# Fitting a helical minibinder to FlgB

How does a small protein cover a greasy patch of helix while accommodating the charges around it? The target, the bacterial flagellar basal body rod protein FlgB, poses this problem with a site where leucines and aromatic rings lie beside arginine, lysine and glutamate.

Target sequence: MALVGLERALDVLVMRAQVLAGNLANASTPGYLRRDVPFYEAMRTALAGQPLSRVPTRLDMTSAVRGDGNNTTPEKELAALTETSLLYRTILQLTEKGLAQLQAAITEGRRV

Starting binder, 72 residues: MKIEELEKLVDELDKAYDKAEKNPEGFEELLEVLDKLIDFFSENPDSEVSEIILEFLKFEHDGVKEAIKENQ

Co-folded model of the target and the binder:
């Protein structure tokens, strides 16, 4: 798996965090339907060599709709946002501190 | 998903990478943390992201394992 895939995953996770934060901000907005990012679909498009002019988002048509027409669940949006943030941090570490960088440092000793 | 556990594992990963950068002995600790992360994401498969990150974790894990083996 190439480092390009990790960097593209970072881009997708940033967009997902923005979408989830929007869901949370609209948890009291009548008629609001939550959106999400289909991460695997976005990643497959990028890895297939097709340009991503923007990360796709989709309406969630499966979540239960409340009496006011809103289908968000603030606790679930917050949990998903936190998960997305932790995954972003994980991938960032793999991208910036991955084995290739460690092997270069060890093989040459410390550069300083 | 067990967010508190994941946060602890991500902190451990950061420290393990820092140690491995300074000492080859840190590769063993890094391998252990990667195993924990692989187990974590394997037991929490309901996220779209879990499958892609598992692929990256397994790739990194195998590379670290080979690096340890080559230094013996």
């Amino acid at each position: 798996m190439a480092l390009v895939g990790l960097e593209r995953a970072l881009d997708v996770l940033v967009m997902r965090a923005q979408v989830l934060a929007g869901n949370l901000a609209n948890a009291s907005t009548p008629g609001y339907l939550r959106r999400d990012v289909p991460f695997y679909e976005a990643m497959r498009t990028a890895l297939a060599g097709q340009p991503l002019s923007r990360v796709p988002t989709r309406l969630d048509m499966t979540s239960a709709v409340r009496g006011d027409g809103n289908n968000t669940t603030p606790e679930k949006e917050l949990a998903a946002l936190t998960e997305t943030s932790l995954l972003y941090r994980t991938i960032l570490q793999l991208t910036e501190k991955g084995l290739a960088q460690l092997q270069a440092a060890i093989t040459e000793g410390r550069r300083v | 998903m067990k967010i508190e556990e994941l946060e602890k594992l991500v902190d451990e990963l950061d420290k393990a990478y820092d140690k491995a950068e300074k000492n080859p002995e840190g590769f063993e600790e890094l391998l252990e943390v990667l195993d924990k992360l692989i187990d974590f994401f394997s037991e929490n498969p309901d996220s779209e992201v879990s499958e892609i990150i598992l692929e990256f974790l397994k790739f990194e894990h195998d590379g670290v394992k080979e690096a340890i083996k080559e230094n013996q």

All structures and outcomes here are computed, with nothing measured in a laboratory. Each round is compared with the parent sequence, the best design so far. Replaced residues always belong to the binder, and the partners they touch belong to the target.

## Round 1: Leu6Phe + Glu51Gln

Leu6, in the binder's first helix, rests on target Leu86, while Glu51 has no steady partner. Predicted binding, given these replacements, rises, and both are kept.

Phe6 reaches Leu87 as well as Leu86, and Gln51 stays free. The larger ring plausibly covers more of the leucine patch, though its effect is not isolated.

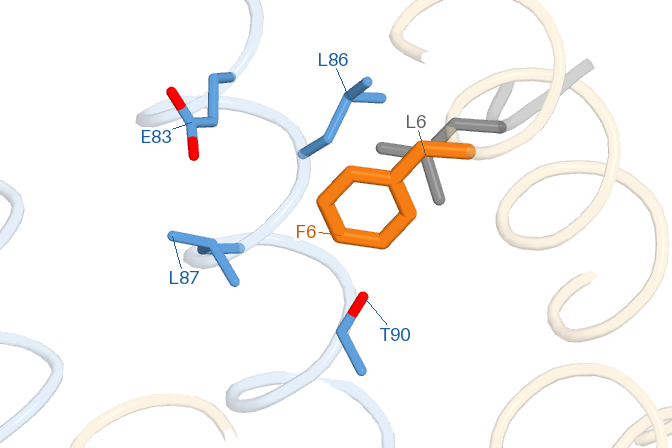
Leu6Phe beside target Leu86 and Leu87, with the old side chain gray, the new one orange and target residues blue. In every panel, a dashed line is a polar contact in that particular model; the discussion ignores those that don't recur across predictions.

## Round 2: Asp14Asn + Ile52Val + Ala67Leu

Asp14 forms a salt bridge with target Lys97, Ile52 lies against Met43 and Leu47, and Ala67 has no regular contact. The modelled variant is seemingly a weaker binder.

No reliable pose emerges. Removing the charge that pairs with Lys97 is one possible cause.

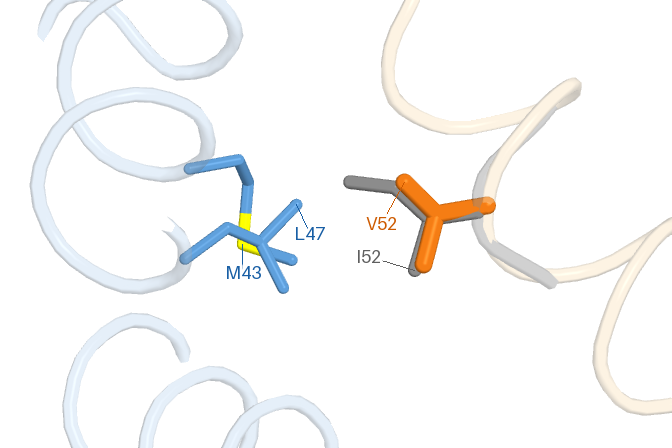
Ile52Val near target Met43 and Leu47, with the variant laid onto the parent's pose.

## Round 3: Tyr17Phe + Val49Ala + Ser50Ala

Tyr17 lies along target Gln93, Lys97 and Gly98. In the third helix, Val49 touches Phe39 and Leu87, while Ser50 lacks a steady partner. The predicted change in binding is a large decrease.

The variant loses two hydroxyls and some hydrophobic bulk, but its placement is too uncertain to show which matters.

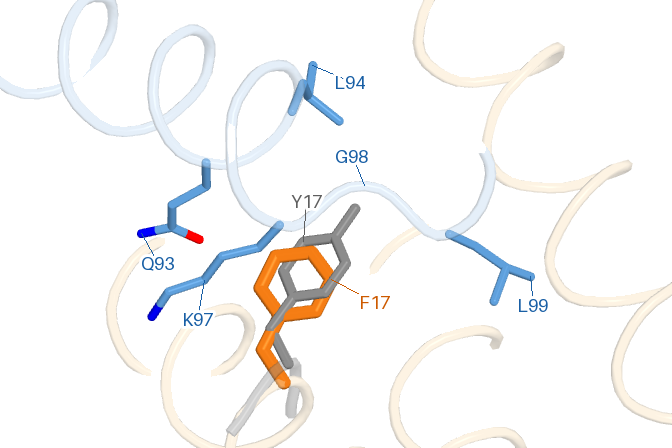
Tyr17Phe near target Gln93, Lys97 and Gly98, with the variant superimposed on the parent's pose.

## Round 4: Asp14Asn + Val49Ala

Asp14 pairs with target Lys97, and Val49 meets Phe39 and Leu87. Computed binding drops sharply.

The complex is again poorly defined. Each replacement has already appeared in a losing variant, so either could be responsible.

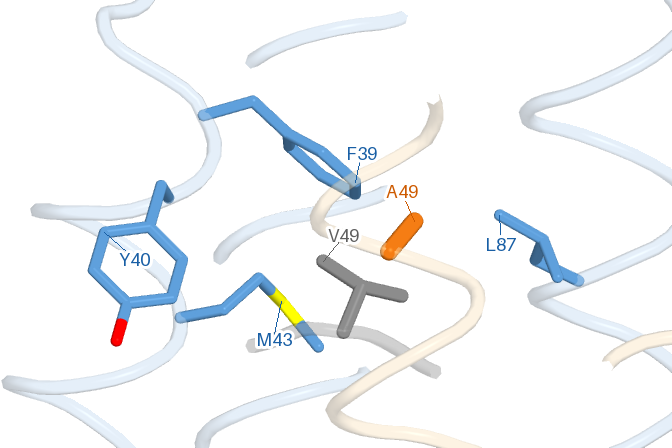
Val49Ala with target Phe39 and Leu87.

## Round 5: Asp14Asn + Ile52Val

These alter the salt bridge to target Lys97 and the packing against Met43 and Leu47. The modelled variant appears to be a much weaker binder.

It finds no dependable pose. Asp14Asn recurs among the losses, suggesting that a neutral amide substitutes poorly for the carboxylate.

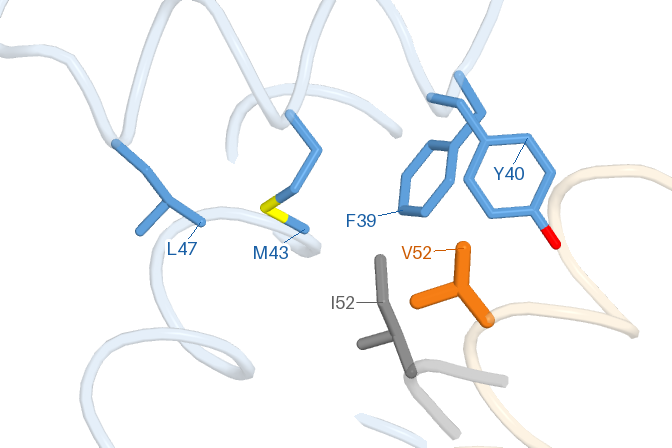
Ile52Val with target Phe39, Tyr40, Met43 and Leu47.

## Round 6: Glu7Met + Asp18Gln + Glu21Arg

Glu7 leans on target Leu86, Asp18 also bridges to Lys97, and Glu21 has no lasting contact. The expected change in binding is a steep fall.

The pose is uncertain. The first helix loses three acids and gains an arginine, which may suit the target's nearby Arg89 and Lys97 poorly.

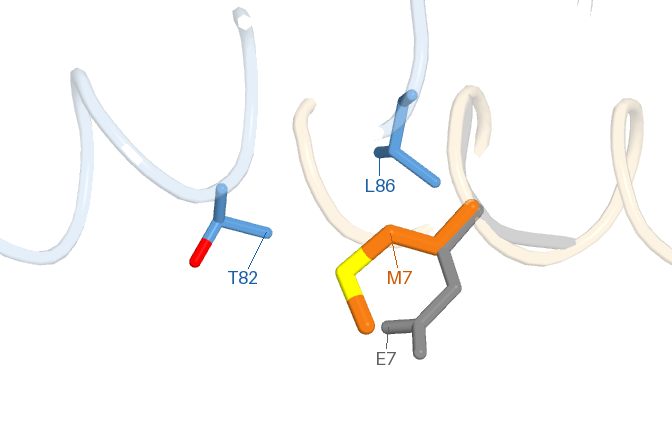
Glu7Met near target Thr82 and Leu86, with the variant laid onto the parent's pose.

## Round 7: Glu7Tyr + Glu60Asp

Glu7 touches target Leu86. Glu60 lies against Leu94, Gly98 and Leu99 and hydrogen-bonds to the Leu99 backbone. Predicted binding drops heavily.

No trustworthy pose remains. Aspartate keeps the charge but may be too short to reach that backbone. Alternatively, losing Glu7 may be costly, here and in round 6.

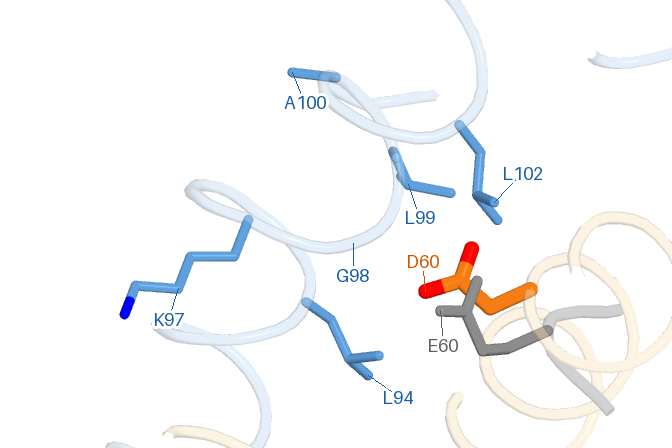
Glu60Asp beside target Leu94, Gly98 and Leu99.

## Round 8: Ile3Leu + Ile52Val

Ile3 only grazes target Ala79, Thr82 and Leu86, while Ile52 rests on Met43 and Leu47. The modelled variant is seemingly a stronger binder and becomes the parent sequence.

Leu3 settles on Thr82 and Glu83, and Val52 shifts to Phe39 and Tyr40. Both may fit their surroundings better. Val52 is evidently acceptable here, adding to the suspicion of Asp14Asn in rounds 2 and 5.

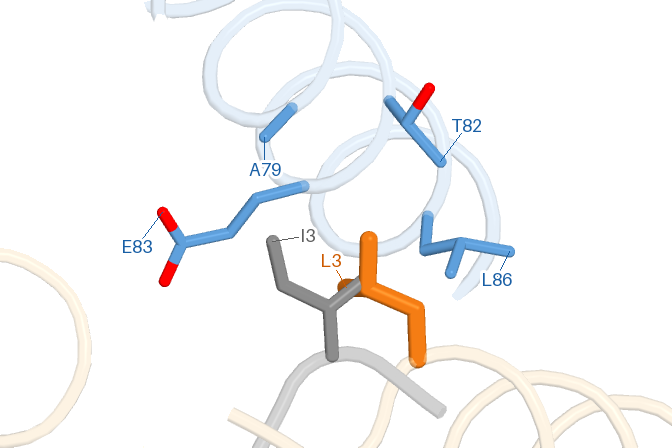
Ile3Leu beside target Ala79, Thr82, Glu83 and Leu86.

## Round 9: Val49Ala + Ile53Val + Lys65Met

Val49 touches target Phe39 and Leu87, Ile53 touches Leu87 and Ile91, and Lys65 has no steady partner. The predicted change in binding is a large increase, and all three carry forward.

Ala49 retains Phe39, Val53 adds Thr90, and Met65 stays free. Binder Ser47 gains a hydrogen bond to target Glu83. Smaller side chains may let the third helix sit closer, although Val49Ala's earlier losses suggest that context matters.

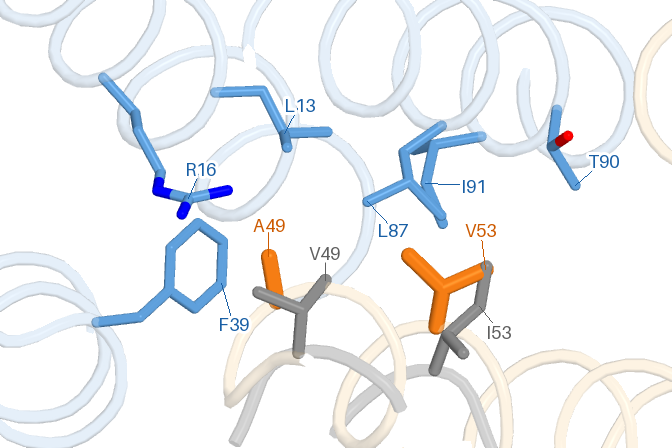
Ile53Val and Val49Ala with target Phe39, Leu87, Thr90 and Ile91.

## Round 10: Tyr17Leu + Asp39Val

Tyr17 spans target Gln93, Leu94, Lys97 and Gly98. Binder Asp39, in the second helix, has no regular partner. Computed binding falls sharply.

Leu17 loses Gly98 and Val39 remains free. Binder Val10 loses a backbone hydrogen bond to Gln93, and binder Val53 and Phe56 lose some packing, though contacts form elsewhere. These shifts do not clearly explain so large a fall.

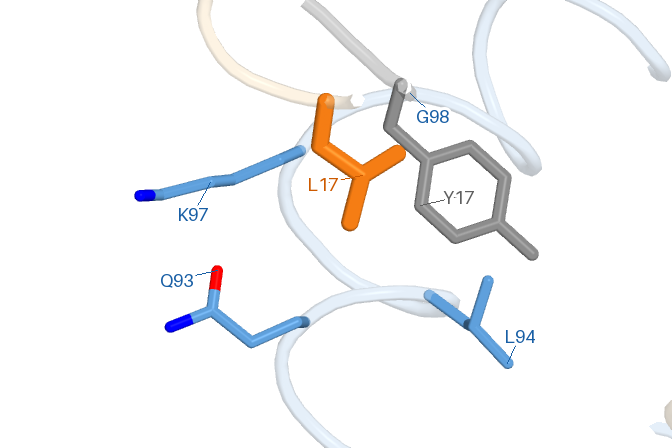
Tyr17Leu with target Gln93, Leu94, Lys97 and Gly98.

## Round 11: Glu5Lys + Asp14Asn

Glu5 has no steady contact, while Asp14 makes a backbone hydrogen bond with target Gln93 and its salt bridge with Lys97. The modelled variant seems a far weaker binder.

Its placement is unreliable. Every variant carrying Asn14 has lost, pointing to a need for the negative charge, although the replacement is never tested alone.

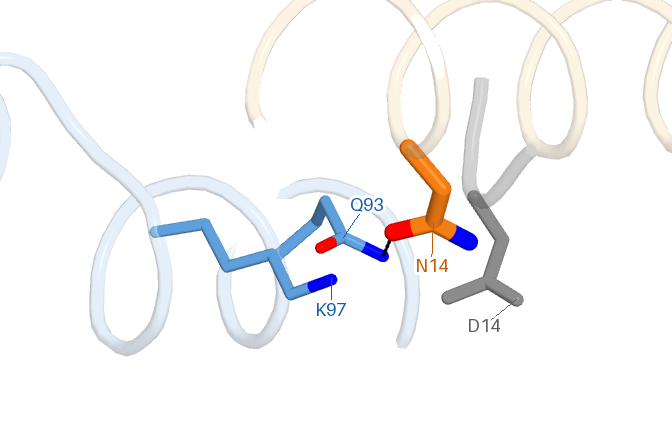
Asp14Asn beside target Gln93 and Lys97.

## Round 12: Tyr17Leu + Phe41Leu

Tyr17 still covers target Gln93, Leu94, Lys97 and Gly98, and Phe41, in the second helix, touches Leu87. The expected change in binding is an increase, so both join the parent sequence.

Leu17 keeps Gln93 and Lys97, and Leu41 keeps Leu87. Binder Met1, Asp14 and Phe56 gain packing on Glu83, Gln93 and Ala9, respectively, suggesting a small resettling. Since round 10 shares Tyr17Leu, the contrast lies with its companion: Val39 may harm the binder's helix, Leu41 may help, or both.

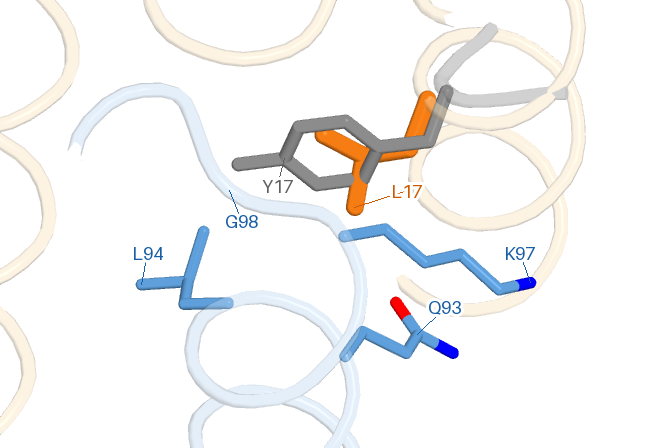
Tyr17Leu against target Gln93 and Lys97.

## Round 13: Met1Lys + Asp18Gln

Met1 rests on target Glu83, and Asp18 pairs with Lys97. Predicted binding drops.

Lys1 finds no steady partner, even with that glutamate available, and Gln18 only brushes Lys97. Binder Glu60 loses Gly98 and its bond to the Leu99 backbone, while binder Asp46 approaches the like-charged Glu83. The cost may be spread across these changes.

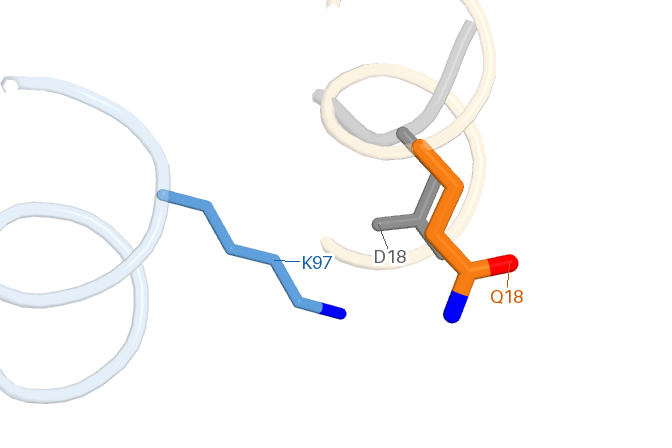
Asp18Gln beside target Lys97.

## Round 14: Glu48Val + Phe56Ile

Glu48 packs against target Tyr40 and hydrogen-bonds to the backbone of Phe39 and Tyr40. Phe56 spans Gly5, Leu6, Ala9 and Ile91. The modelled variant is apparently a weaker binder.

Val48 touches both aromatic residues but loses the hydrogen bonds, and Ile56 retains only Ile91. Losing either the polar anchor or the ring's broad coverage could explain the decline.

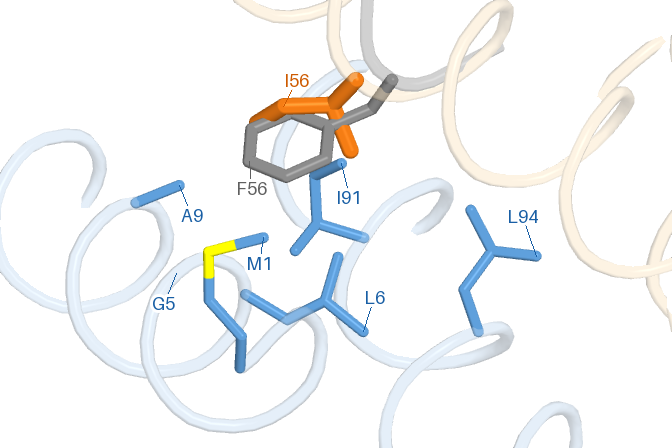
Phe56Ile with target Gly5, Leu6, Ala9 and Ile91.

## Round 15: Asp11Asn + Asp18Glu

Asp11 forms a salt bridge with target Arg89, as Asp18 does with Lys97. The predicted change in binding is essentially none, and the parent sequence stays.

Asn11 hydrogen-bonds to Arg89, while Glu18 has no steady contact. Neither salt bridge looks essential, so the loss of Asp18's bridge alone probably does not explain round 13.

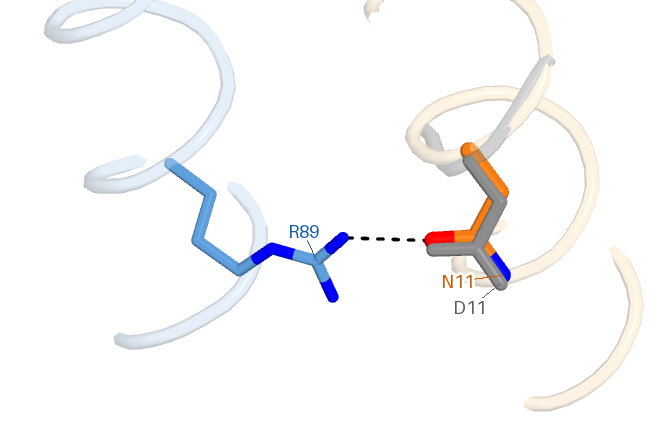
Asp11Asn beside target Arg89.

## Round 16: Leu3His + Val10Asp

Leu3 touches target Ala79, Thr82 and Glu83, and Val10 touches Leu86 and Arg89. Computed binding stays about level, so neither is kept.

His3 hydrogen-bonds to the Ala79 backbone and packs on Ala79, Thr82 and Leu86. Asp10 lies against Arg89, hydrogen-bonds to Thr90 and makes a backbone bond with Gln93. New polar bonds may simply offset the cost of shedding water.

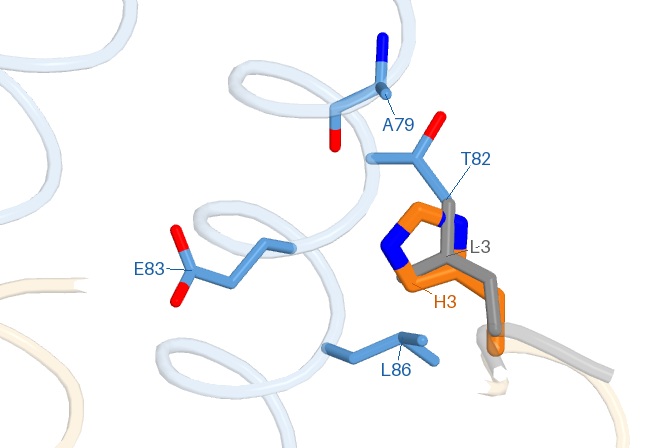
Leu3His with target Ala79, Thr82, Glu83 and Leu86.

## Round 17: Val10Leu + Glu48Lys

Val10 sits on target Leu86 and Arg89, while Glu48 bonds to the backbone of Phe39 and Tyr40. The modelled variant is seemingly a much weaker binder.

Leu10 adds Thr90 and a backbone bond to Gln93. Lys48 still touches Tyr40 but loses the hydrogen bonds, and binder Leu41 loses Leu87. As in round 14, removing Glu48 accompanies a decline, plausibly because neither substitute side chain can accept bonds from backbone amides. Crowding by Leu10 may also contribute.

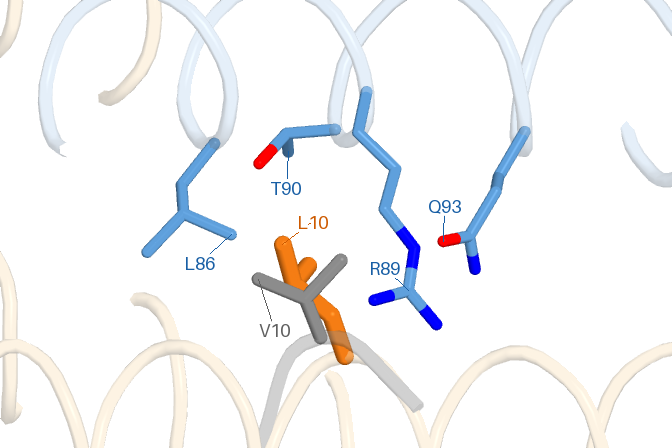
Val10Leu with target Leu86, Arg89, Thr90 and Gln93.

## Round 18: Leu3Met + Phe6Met

Leu3 meets target Ala79, Thr82 and Glu83, and Phe6 covers Leu86 and Leu87. The expected change in binding is negligible, leaving the parent sequence in place.

Met3 retains Thr82 and Glu83, and Met6 retains both leucines. Hydrophobic reach seems to matter more than aromaticity at position 6.

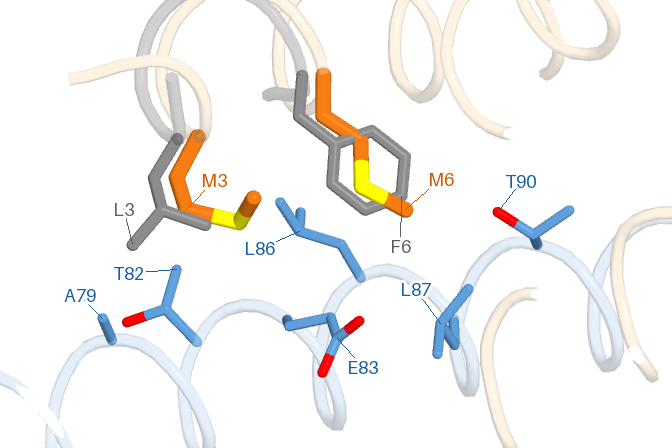
Leu3Met and Phe6Met with target Thr82, Glu83, Leu86 and Leu87.

## Round 19: Phe59Glu + Glu70Ala

Neither third-helix residue has a steady target partner. Predicted binding stays about level, and neither replacement is adopted.

Glu59 remains free and Ala70 only skims Arg110, consistent with both lying outside the main interface.

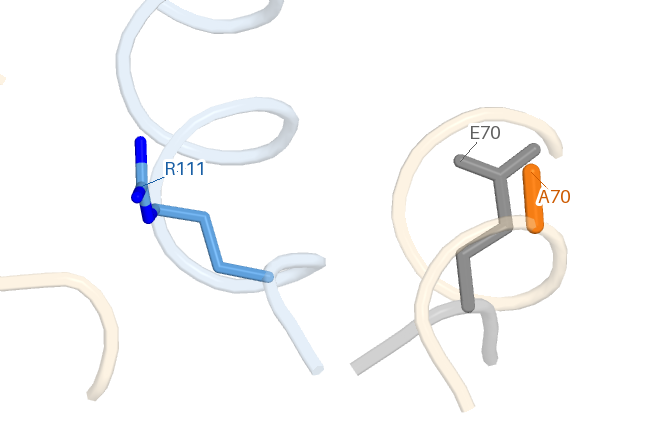
Glu70Ala near target Arg111.

## What FlgB wants from a binder

The best design comes from round 12 and is predicted to bind far better than the start. It carries Ile3Leu + Leu6Phe + Tyr17Leu + Phe41Leu + Val49Ala + Glu51Gln + Ile52Val + Ile53Val + Lys65Met.

Final sequence: MKLEEFEKLVDELDKALDKAEKNPEGFEELLEVLDKLIDFLSENPDSEASQVVLEFLKFEHDGVMEAIKENQ

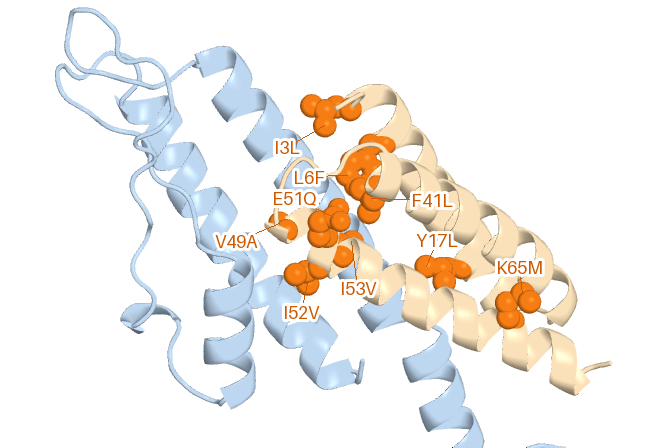
The final complex, with the target pale blue, the binder pale orange and side chains that differ from the start as orange spheres.

The predictions favor a hydrophobic center with carefully sized side chains. Binder position 6 suits phenylalanine or methionine over target Leu86 and Leu87, with leucines at 17 and 41 completing the packing. Compact Ala49, Val52 and Val53 fit the surface around target Phe39, Tyr40, Leu87 and Ile91, while Phe56 extends to target Gly5, Leu6 and Ala9.

Around this center, they favor acids with specific partners: binder Asp14 at target Lys97, Glu48 at the backbone of Phe39 and Tyr40, and Glu60 at the backbone of Leu99. Binder positions 3, 11, 59 and 70 look more forgiving.

The models argue against neutralizing Asp14, replacing Glu48, shortening Glu60, shrinking Phe56 or stripping several acids from the first helix. Because every replacement comes with companions, each preference remains an inference from combinations.